Design review: a minibinder against single-stranded DNA-binding protein

The target was a single-stranded DNA-binding protein, which coats and protects exposed DNA strands. The site lay mostly on its beta strands and adjoining loops, where arginines mingle with exposed aromatic and aliphatic side chains.

Target sequence: MNSVQLMGNLARDPEIRFTKTGKAVARFTVACTRTYVPAGSQEQRELTDFIPCVAWGNLAESCGNNLAKGSRVFVEGRISVRSYETAEGQKRYVTEVVADFVGQTLGSDSRQFSAQPASPQQGPASSGSGFDGLGSDSDEEIPF

Starting design, a helical minibinder of 85 residues: SLEELMREEFLEGEADFYKEIMEIAKDEEQFERPIEMFRDSAFMYFMDYAKEEGLSPKLLKKAEKELDKLAEEHKKLFKEYMAAQ

Structure prediction before any mutation:
């Protein structure tokens, strides 16, 4: 099984491109911040991991249309590892998450949701019916 | 064109992204590690696109060299930025 889940904020606007056949590809980066307490300290510190993600097809178009720098997202997908050789013969590895599902969390900075603060679309009932992205894992959860 | 795509989309996009990471990173490790990962990712996607449009070995070598140079330049800039803090 190859499955990854992550939550964080977009480090920049998604980069959208189309293949020759018209299939969309979206590249984006999720900044995941965690806290820890170093040995011998009582003070919390933060570490940010920058996770490269890619989406394809309709999901890619949805990412391009709905997400921007700072958007808070949940991503479910799988790890992809590829390698190539440099001109000097050095081998390089590229690791990224291929997204199967991308959802926005409440209060995200989205160009399509920069509406008034009192919007009812931010309510728990809307969030409890599932995520906005495509994902098979959310089908079994039924809110009260 | 493929050369225009490399210049306008890949190099400029990576430079803008590196500047965004400078605003977040708190030390050299937090800056340099993702920069190297994203340099390699950018080149891999450029290769994928070049294969789809027809290969240009000379352009691929140029793209690799320019992406390496861009990453090294921004690592140097970050050291200077941190020293000024």
């Amino acid at each position: 099984m190859n499955s990854v889940q992550l939550m964080g904020n977009l480090a920049r606007d998604p980069e959208i491109r189309f293949t020759k056949t018209g299939k969309a590809v979206a590249r984006f980066t999720v900044a995941c911040t965690r806290t820890y307490v170093p040995a011998g300290s009582q003070e919390q510190r933060e570490l940010t991991d920058f996770i490269p993600c890619v989406a394809w097809g309709n999901l890619a178009e949805s990412c391009g249309n709905n997400l921007a720098k700072g958007s808070r997202v949940f991503v479910e997908g799988r790890i992809s590892v590829r390698s190539y050789e440099t001109a000097e013969g050095q081998k390089r590895y590229v690791t990224e998450v291929v997204a199967d599902f991308v959802g926005q969390t409440l209060g995200s900075d989205s160009r399509q949701f920069s509406a008034q603060p009192a919007s009812p679309q931010q309510g728990p009932a809307s969030s409890g019916s599932g995520f906005d992205g495509l994902g098979s894992d959310s089908d079994e959860e039924i809110p009260f | 064109s493929l050369e225009e795509l490399m210049r306008e989309e890949f190099l400029e996009g990576e430079a803008d992204f590196y500047k965004e990471i400078m605003e977040i990173a708190k030390d050299e490790e937090q800056f340099e590690r993702p920069i190297e990962m994203f340099r390699d990712s950018a080149f891999m996607y450029f290769m994928d696109y070049a294969k789809e449009e027809g290969l240009s070995p000379k352009l691929l070598k140029k793209a690799e060299k320019e992406l390496d140079k861009l990453a090294e330049e921004h690592k140097k800039l970050f050291k200077e930025y941190m020293a000024a803090q």

The binder's first helix lay near target Arg12 and Arg17, its second crossed Phe50, Arg27 and Tyr84, and its third reached Thr86 and Arg92. Nothing was measured: all structures were predicted, and every outcome was computed from them. Each candidate was made from, and compared with, the working design, meaning the best one up to that point.

Candidate 1. Gln30Arg, in the second helix, left predicted binding about the same. Glutamine and arginine both rested against target Leu47, so the added charge brought no evident benefit. The starting design remained the working design.

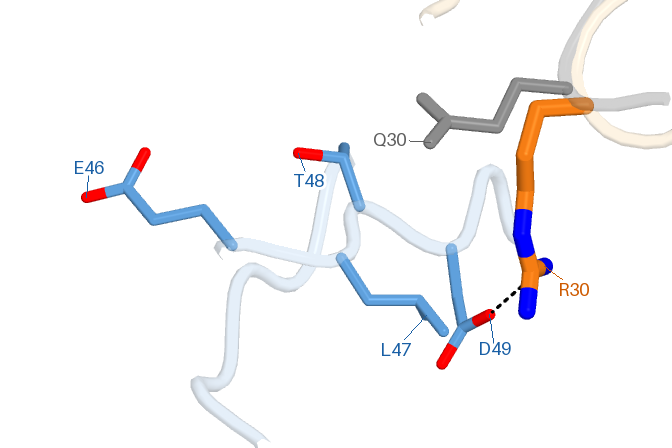
Gln30Arg near target Leu47 and Thr48, with the old side chain in gray, the new in orange and target residues in blue. These views use one predicted model apiece and draw its polar contacts as dashes; only those that persist from model to model count as bonds in the text.

Candidate 2. Glu9Ala/Glu14Arg, in the first helix, was computed to be unfavorable and was dropped. Ala9 lost the salt bridge to target Arg17. Arg14 paired with target Glu15 but put a positive charge beside target Arg12, formerly a salt-bridge partner. The binder shifted, and its Phe38 left target Thr29, Phe50 and Pro52. Repulsion may have contributed, though the swaps were not separated.

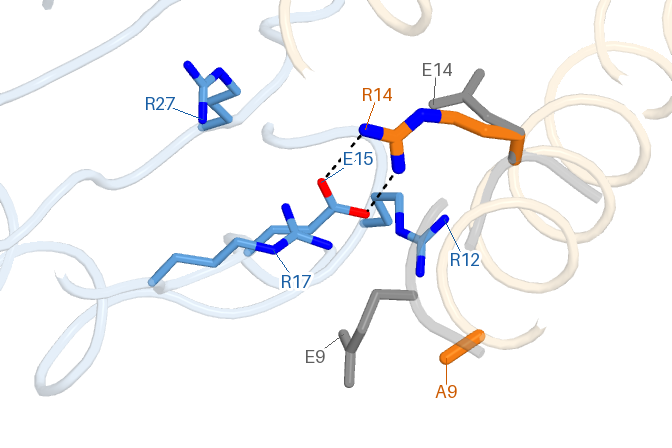
Glu9Ala/Glu14Arg with target Arg12, Glu15, Arg17 and Arg27.

Candidate 3. Glu9Lys was neutral by the score and was not kept. The salt bridge to target Arg17 gave way to a glancing contact with target Glu15. That bridge therefore seemed dispensable, which points tentatively to position 14 as the source of the previous loss.

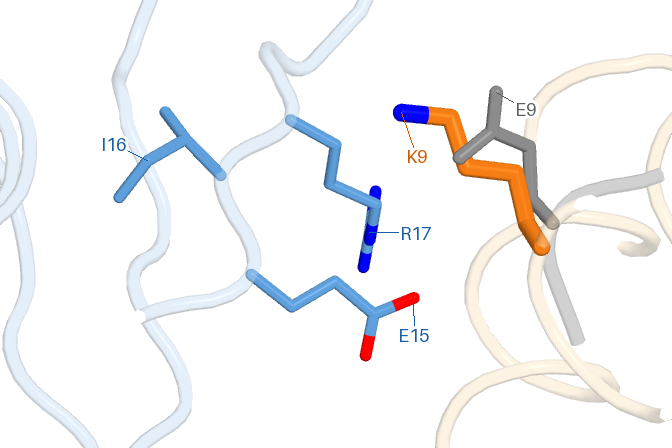
Glu9Lys beside target Glu15, Ile16 and Arg17.

Candidate 4. With Glu20Tyr, in the first helix, predicted binding hardly moved. The ring lay against target Ala11, Phe50 and Lys69, and binder Phe17 also reached that phenylalanine. The salt bridge to Lys69 disappeared, as did binder Gln30's contact with target Leu47. Gains and losses may have cancelled, and Glu20 stayed.

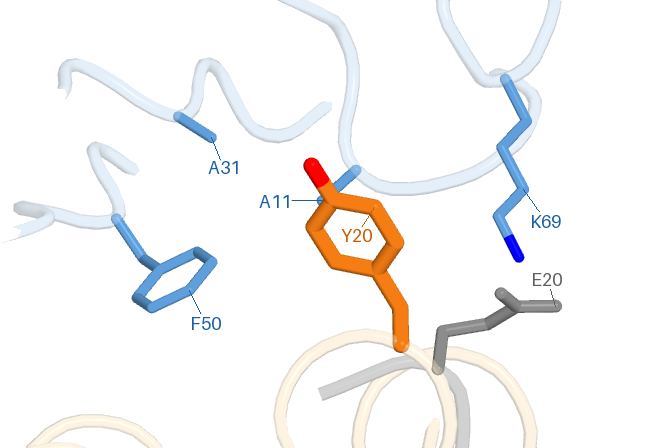
Glu20Tyr among target Ala11, Phe50 and Lys69.

Candidate 5. Asp40Ala/Met47Ala, in the second helix, was expected to bind about as well as the working design, which stood. Ala40 touched target Tyr84 but lacked aspartate's hydrogen bond to it and salt bridge to target Arg92. Ala47 no longer reached Tyr84. Binder Tyr45 traded target Glu96 for Glu15, and binder Phe38 gained a backbone hydrogen bond to target Arg27, perhaps compensating.

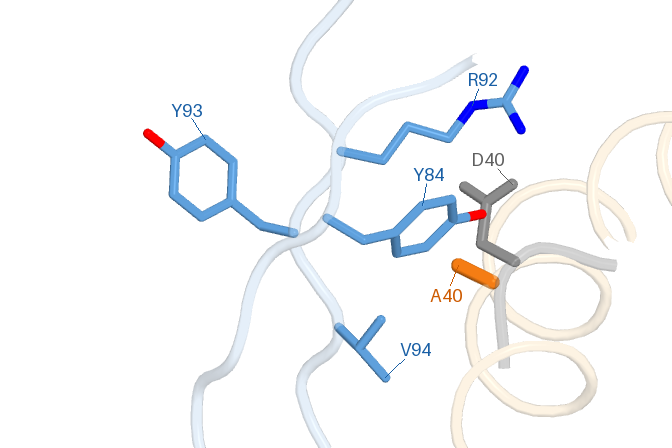
Asp40Ala facing target Tyr84, Arg92 and Val94.

Candidate 6. Glu20Asp made no clear computed difference and was set aside. The shorter acid kept the salt bridge to target Lys69 without lying against it. Binder Glu14 lost its bridge to target Arg12, suggesting that losing this pair was easier to tolerate than making it repulsive.

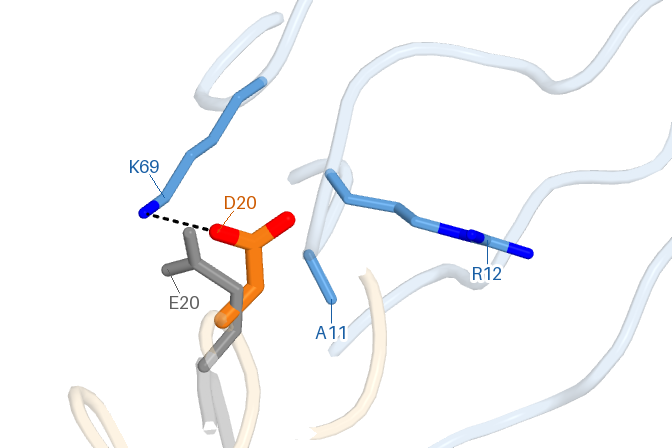
Glu20Asp near target Ala11, Arg12 and Lys69.

Candidate 7. Met47Lys/Glu53Asn, in the second helix, came out level by the score, so neither swap was kept. Lys47 only grazed target Tyr84, where methionine had packed, and position 53 merely brushed target Lys20 before and after. Both positions appeared peripheral.

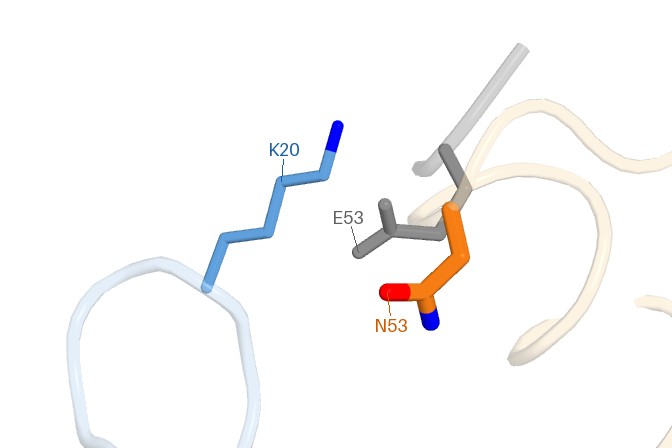
Glu53Asn beside target Lys20.

Candidate 8. Leu5Glu/Met47Lys was computed to be neutral, leaving the working design as it was. Position 5, in the first helix, lost a faint contact with target Arg17, and Lys47 again skimmed target Tyr84. Binder Tyr49 replaced binder Phe10 against Arg17, while binder Tyr45 met target Val25, so packing seemed mainly to be redistributed.

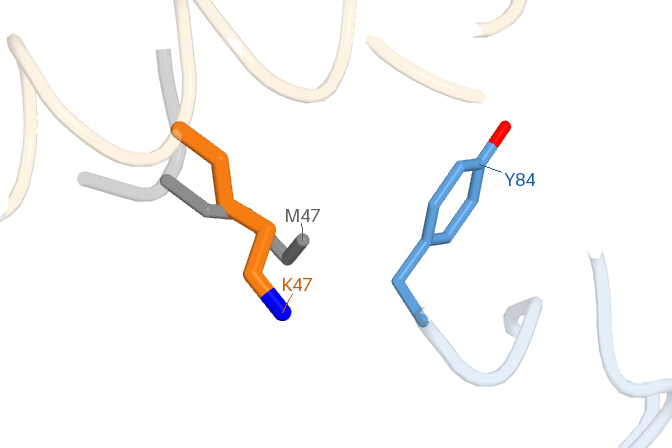
Met47Lys beside target Tyr84.

Candidate 9. Arg39Asp/Tyr45Ala, in the second helix, was expected to be a far weaker binder and was discarded. Arg39 had sat near the like charge of target Arg92, while Tyr45 had covered target Arg27, Val54 and Glu96, hydrogen-bonding to the last. The variant could not be placed reliably, so its contacts are unknown. Losing the large ring is a plausible cause, although neither swap was tested alone.

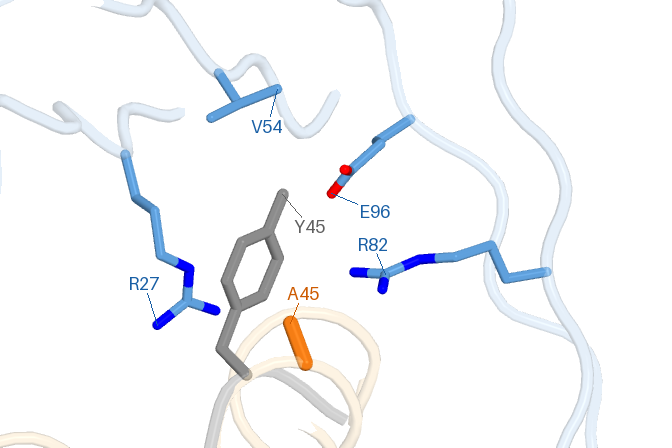
Tyr45Ala, laid onto the earlier design's pose, with target Arg27, Val54 and Glu96.

Candidate 10. Ser41Asn, midway along the second helix, strengthened predicted binding and became the working design. Serine had hydrogen-bonded to target Arg27, whereas asparagine leaned on target Val94, and binder Asp48 picked up a salt bridge to Arg27. The slightly larger, uncharged side chain may have filled the space over the strands better.

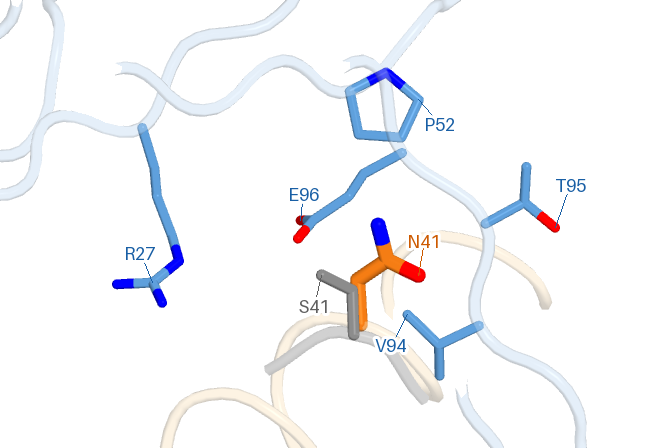
Ser41Asn among target Arg27, Pro52, Val94 and Glu96.

Candidate 11. Met44Arg, in the second helix, was far inferior by the score. Methionine had nestled against target Arg82, Ser83, Tyr84 and Val94, and with arginine no trustworthy binding arrangement emerged. A positive charge was probably ill suited to a partly hydrophobic patch bordered by another arginine. Met44 was retained.

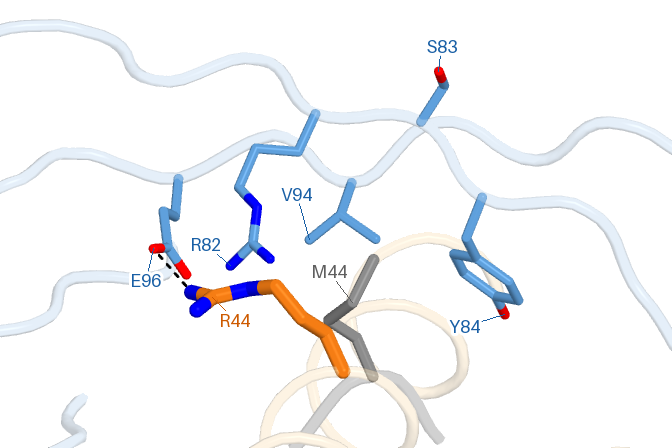
Met44Arg with target Arg82, Ser83, Tyr84 and Val94.

Candidate 12. Predicted binding was weaker with Tyr49Trp/Glu64Trp, and the pair was dropped. Position 49, previously without a stable contact, gained a backbone hydrogen bond with target Pro143. In the third helix, Trp64 kept contact with target Thr86 and added Tyr84, but lost glutamate's hydrogen bond to the target's Ala87 backbone. Binder Asp40 and Asp68 both lost their bridges to target Arg92, possibly because the added bulk disturbed that region.

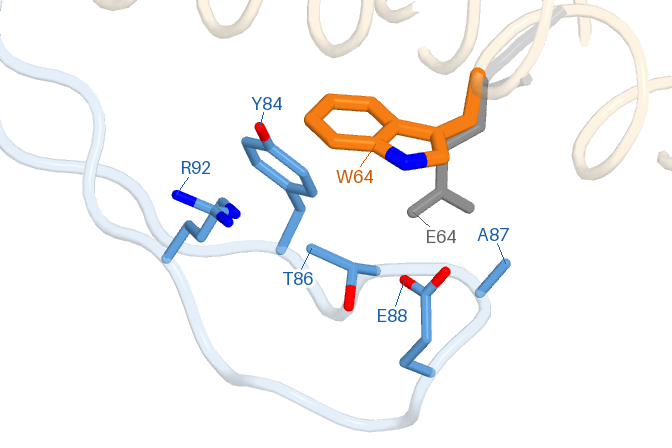
Glu64Trp, with the old binder laid onto the new pose, near target Tyr84, Thr86, Ala87 and Arg92.

Candidate 13. Pro34Asn/Glu52Asp, toward opposite ends of the second helix, was computed to be favorable, and both swaps joined Ser41Asn in the working design. Asn34 touched target Phe50 as proline had. Asp52 kept the contact with target Thr19 and the hydrogen bonds with target Lys20, and now also packed against that lysine. Binder Tyr49 reached target Arg17, while some packing on target Thr29 and Phe50 was lost. These mixed changes did not reveal which swap helped.

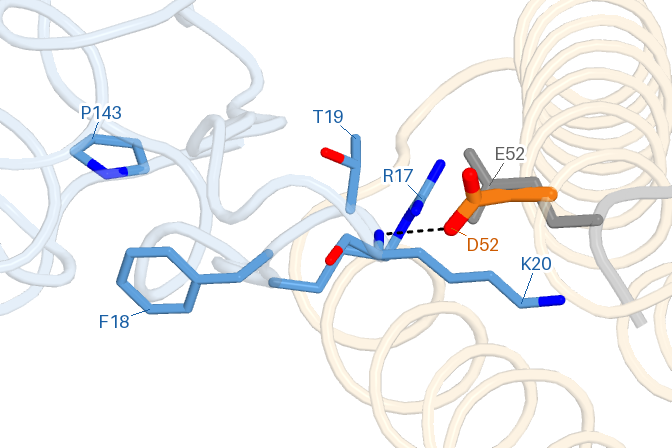
Glu52Asp near target Arg17, Thr19 and Lys20.

Candidate 14. Tyr49Phe left predicted binding essentially unchanged and was not adopted. Either ring lay against target Arg17, suggesting that the hydroxyl mattered little. Elsewhere, binder Asn41 gained a hydrogen bond to target Glu96, while binder Asp52 lost one to the backbone of target Lys20.

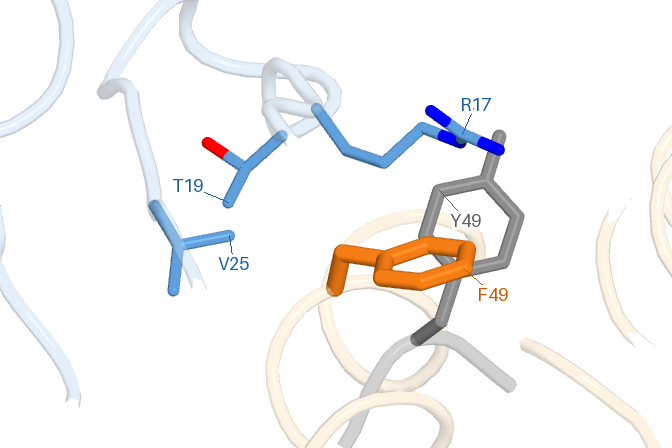
Tyr49Phe with target Arg17, Thr19 and Val25.

Candidate 15. Phe17Ile/Asn41Asp was computed to be strongly unfavorable and was rejected. In the first helix, Ile17 still touched target Arg12 but lost the ring's contact with target Ala11. Asp41 stayed on target Pro52 and bridged to target Arg27, but left target Val94 and sat near the negative charge of target Glu96. Reduced packing, repulsion or both could have outweighed the new bridge.

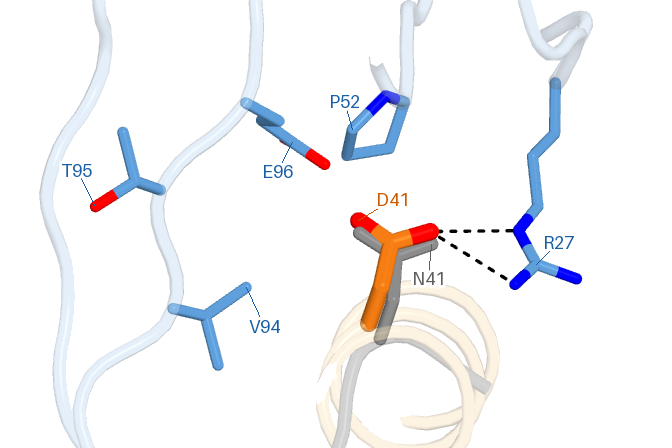
Asn41Asp among target Arg27, Pro52, Val94 and Glu96.

Candidate 16. Asp48Glu, in the second helix, was inferior by the score, so Asp48 stayed. Both acids formed a salt bridge with target Arg82, but with glutamate, binder Asp52 lost its hydrogen bonds with target Lys20. The longer side chain may have nudged this end of the helix out of position.

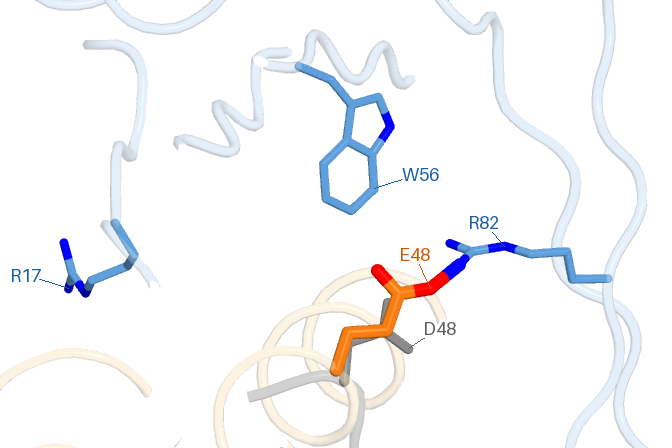
Asp48Glu near target Arg17, Trp56 and Arg82.

Candidate 17. Tyr45Trp was expected to be a stronger binder and was carried forward. Tyrosine had contacted target Arg17 and Arg27; tryptophan kept both and extended across target Glu15, Val25 and Ala26. Binder Gly13 gained a backbone hydrogen bond to target Arg12, and binder Asp52 exchanged its hydrogen bonds with target Lys20 for a salt bridge to Arg17. The broader ring probably covered the strand surface and flanking arginines more fully.

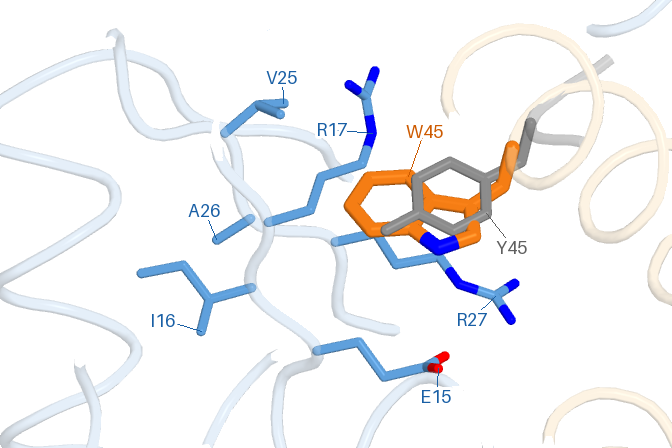
Tyr45Trp against target Glu15, Arg17, Val25, Ala26 and Arg27.

Candidate 18. Asn41Asp/Met44Asp weakened predicted binding and was not kept. Asn41 had made only light contacts, whereas Asp41 bridged to target Arg27. Asp44 bridged to target Arg82 and still touched Val94, but lost methionine's packing on target Ser83 and Tyr84. Both acids lay near target Glu96, so repulsion and lost packing plausibly cost more than the bridges returned.

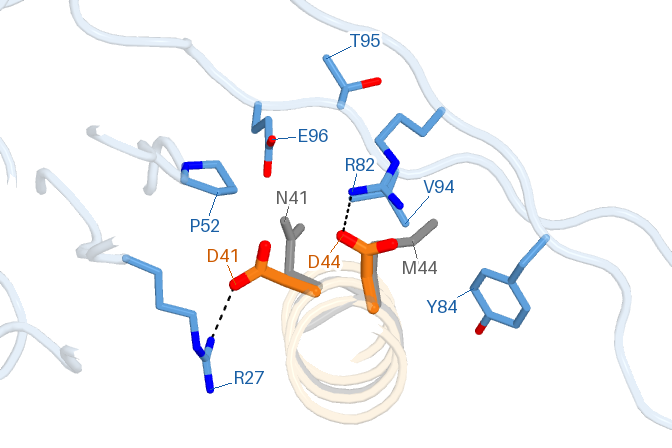
Asn41Asp/Met44Asp with target Arg27, Arg82, Tyr84, Val94 and Glu96.

The best design overall was candidate 17, carrying Pro34Asn/Ser41Asn/Tyr45Trp/Glu52Asp. It was expected to be a far stronger binder than the start, and its interface was predicted with confidence.

Final sequence: SLEELMREEFLEGEADFYKEIMEIAKDEEQFERNIEMFRDNAFMWFMDYAKDEGLSPKLLKKAEKELDKLAEEHKKLFKEYMAAQ

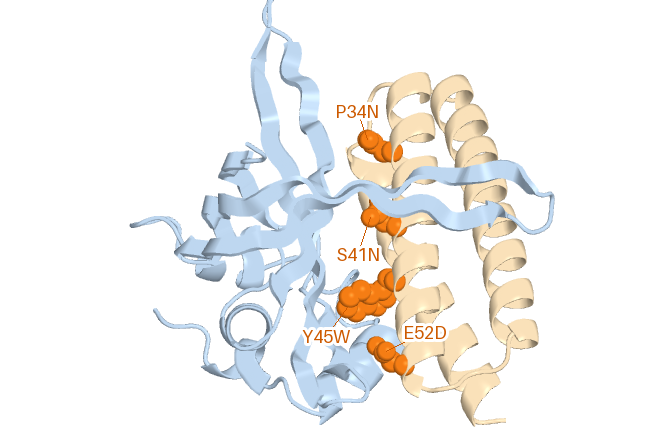
The final complex, with the target in pale blue, the binder in pale orange and side chains that differ from the start as orange spheres.

The predictions favored an interface centered on the binder's second helix: a broad aromatic at 45, preferably tryptophan, against target Arg17, Val25 and Arg27; methionine at 44 over target Tyr84 and Val94; and uncharged asparagine at 41, although its light final contacts left that preference partly unexplained. Aspartate was preferred to glutamate at binder position 48, opposite target Arg82. Binder Asn34 and Asp52 were favored as a pair, and either tyrosine or phenylalanine served at 49.

Around that center, the modelled interface retained binder Glu14 and Phe17 at target Arg12, binder Glu64 at target Thr86 and Ala87, and binder Ile21, Met37 and Phe38 on target Phe50, though none was tested alone. Binder positions 5, 9, 20, 30, 40, 47 and 53 each tolerated at least one swap. The predictions disfavored arginine at 44, along with combinations that put acids at 41 or 44 near target Glu96, removed the ring at 17 or 45, set a positive charge against target Arg12, or placed tryptophans at 49 and 64. Despite the site's many arginines, they generally favored preserving close packing over trading it for another salt bridge.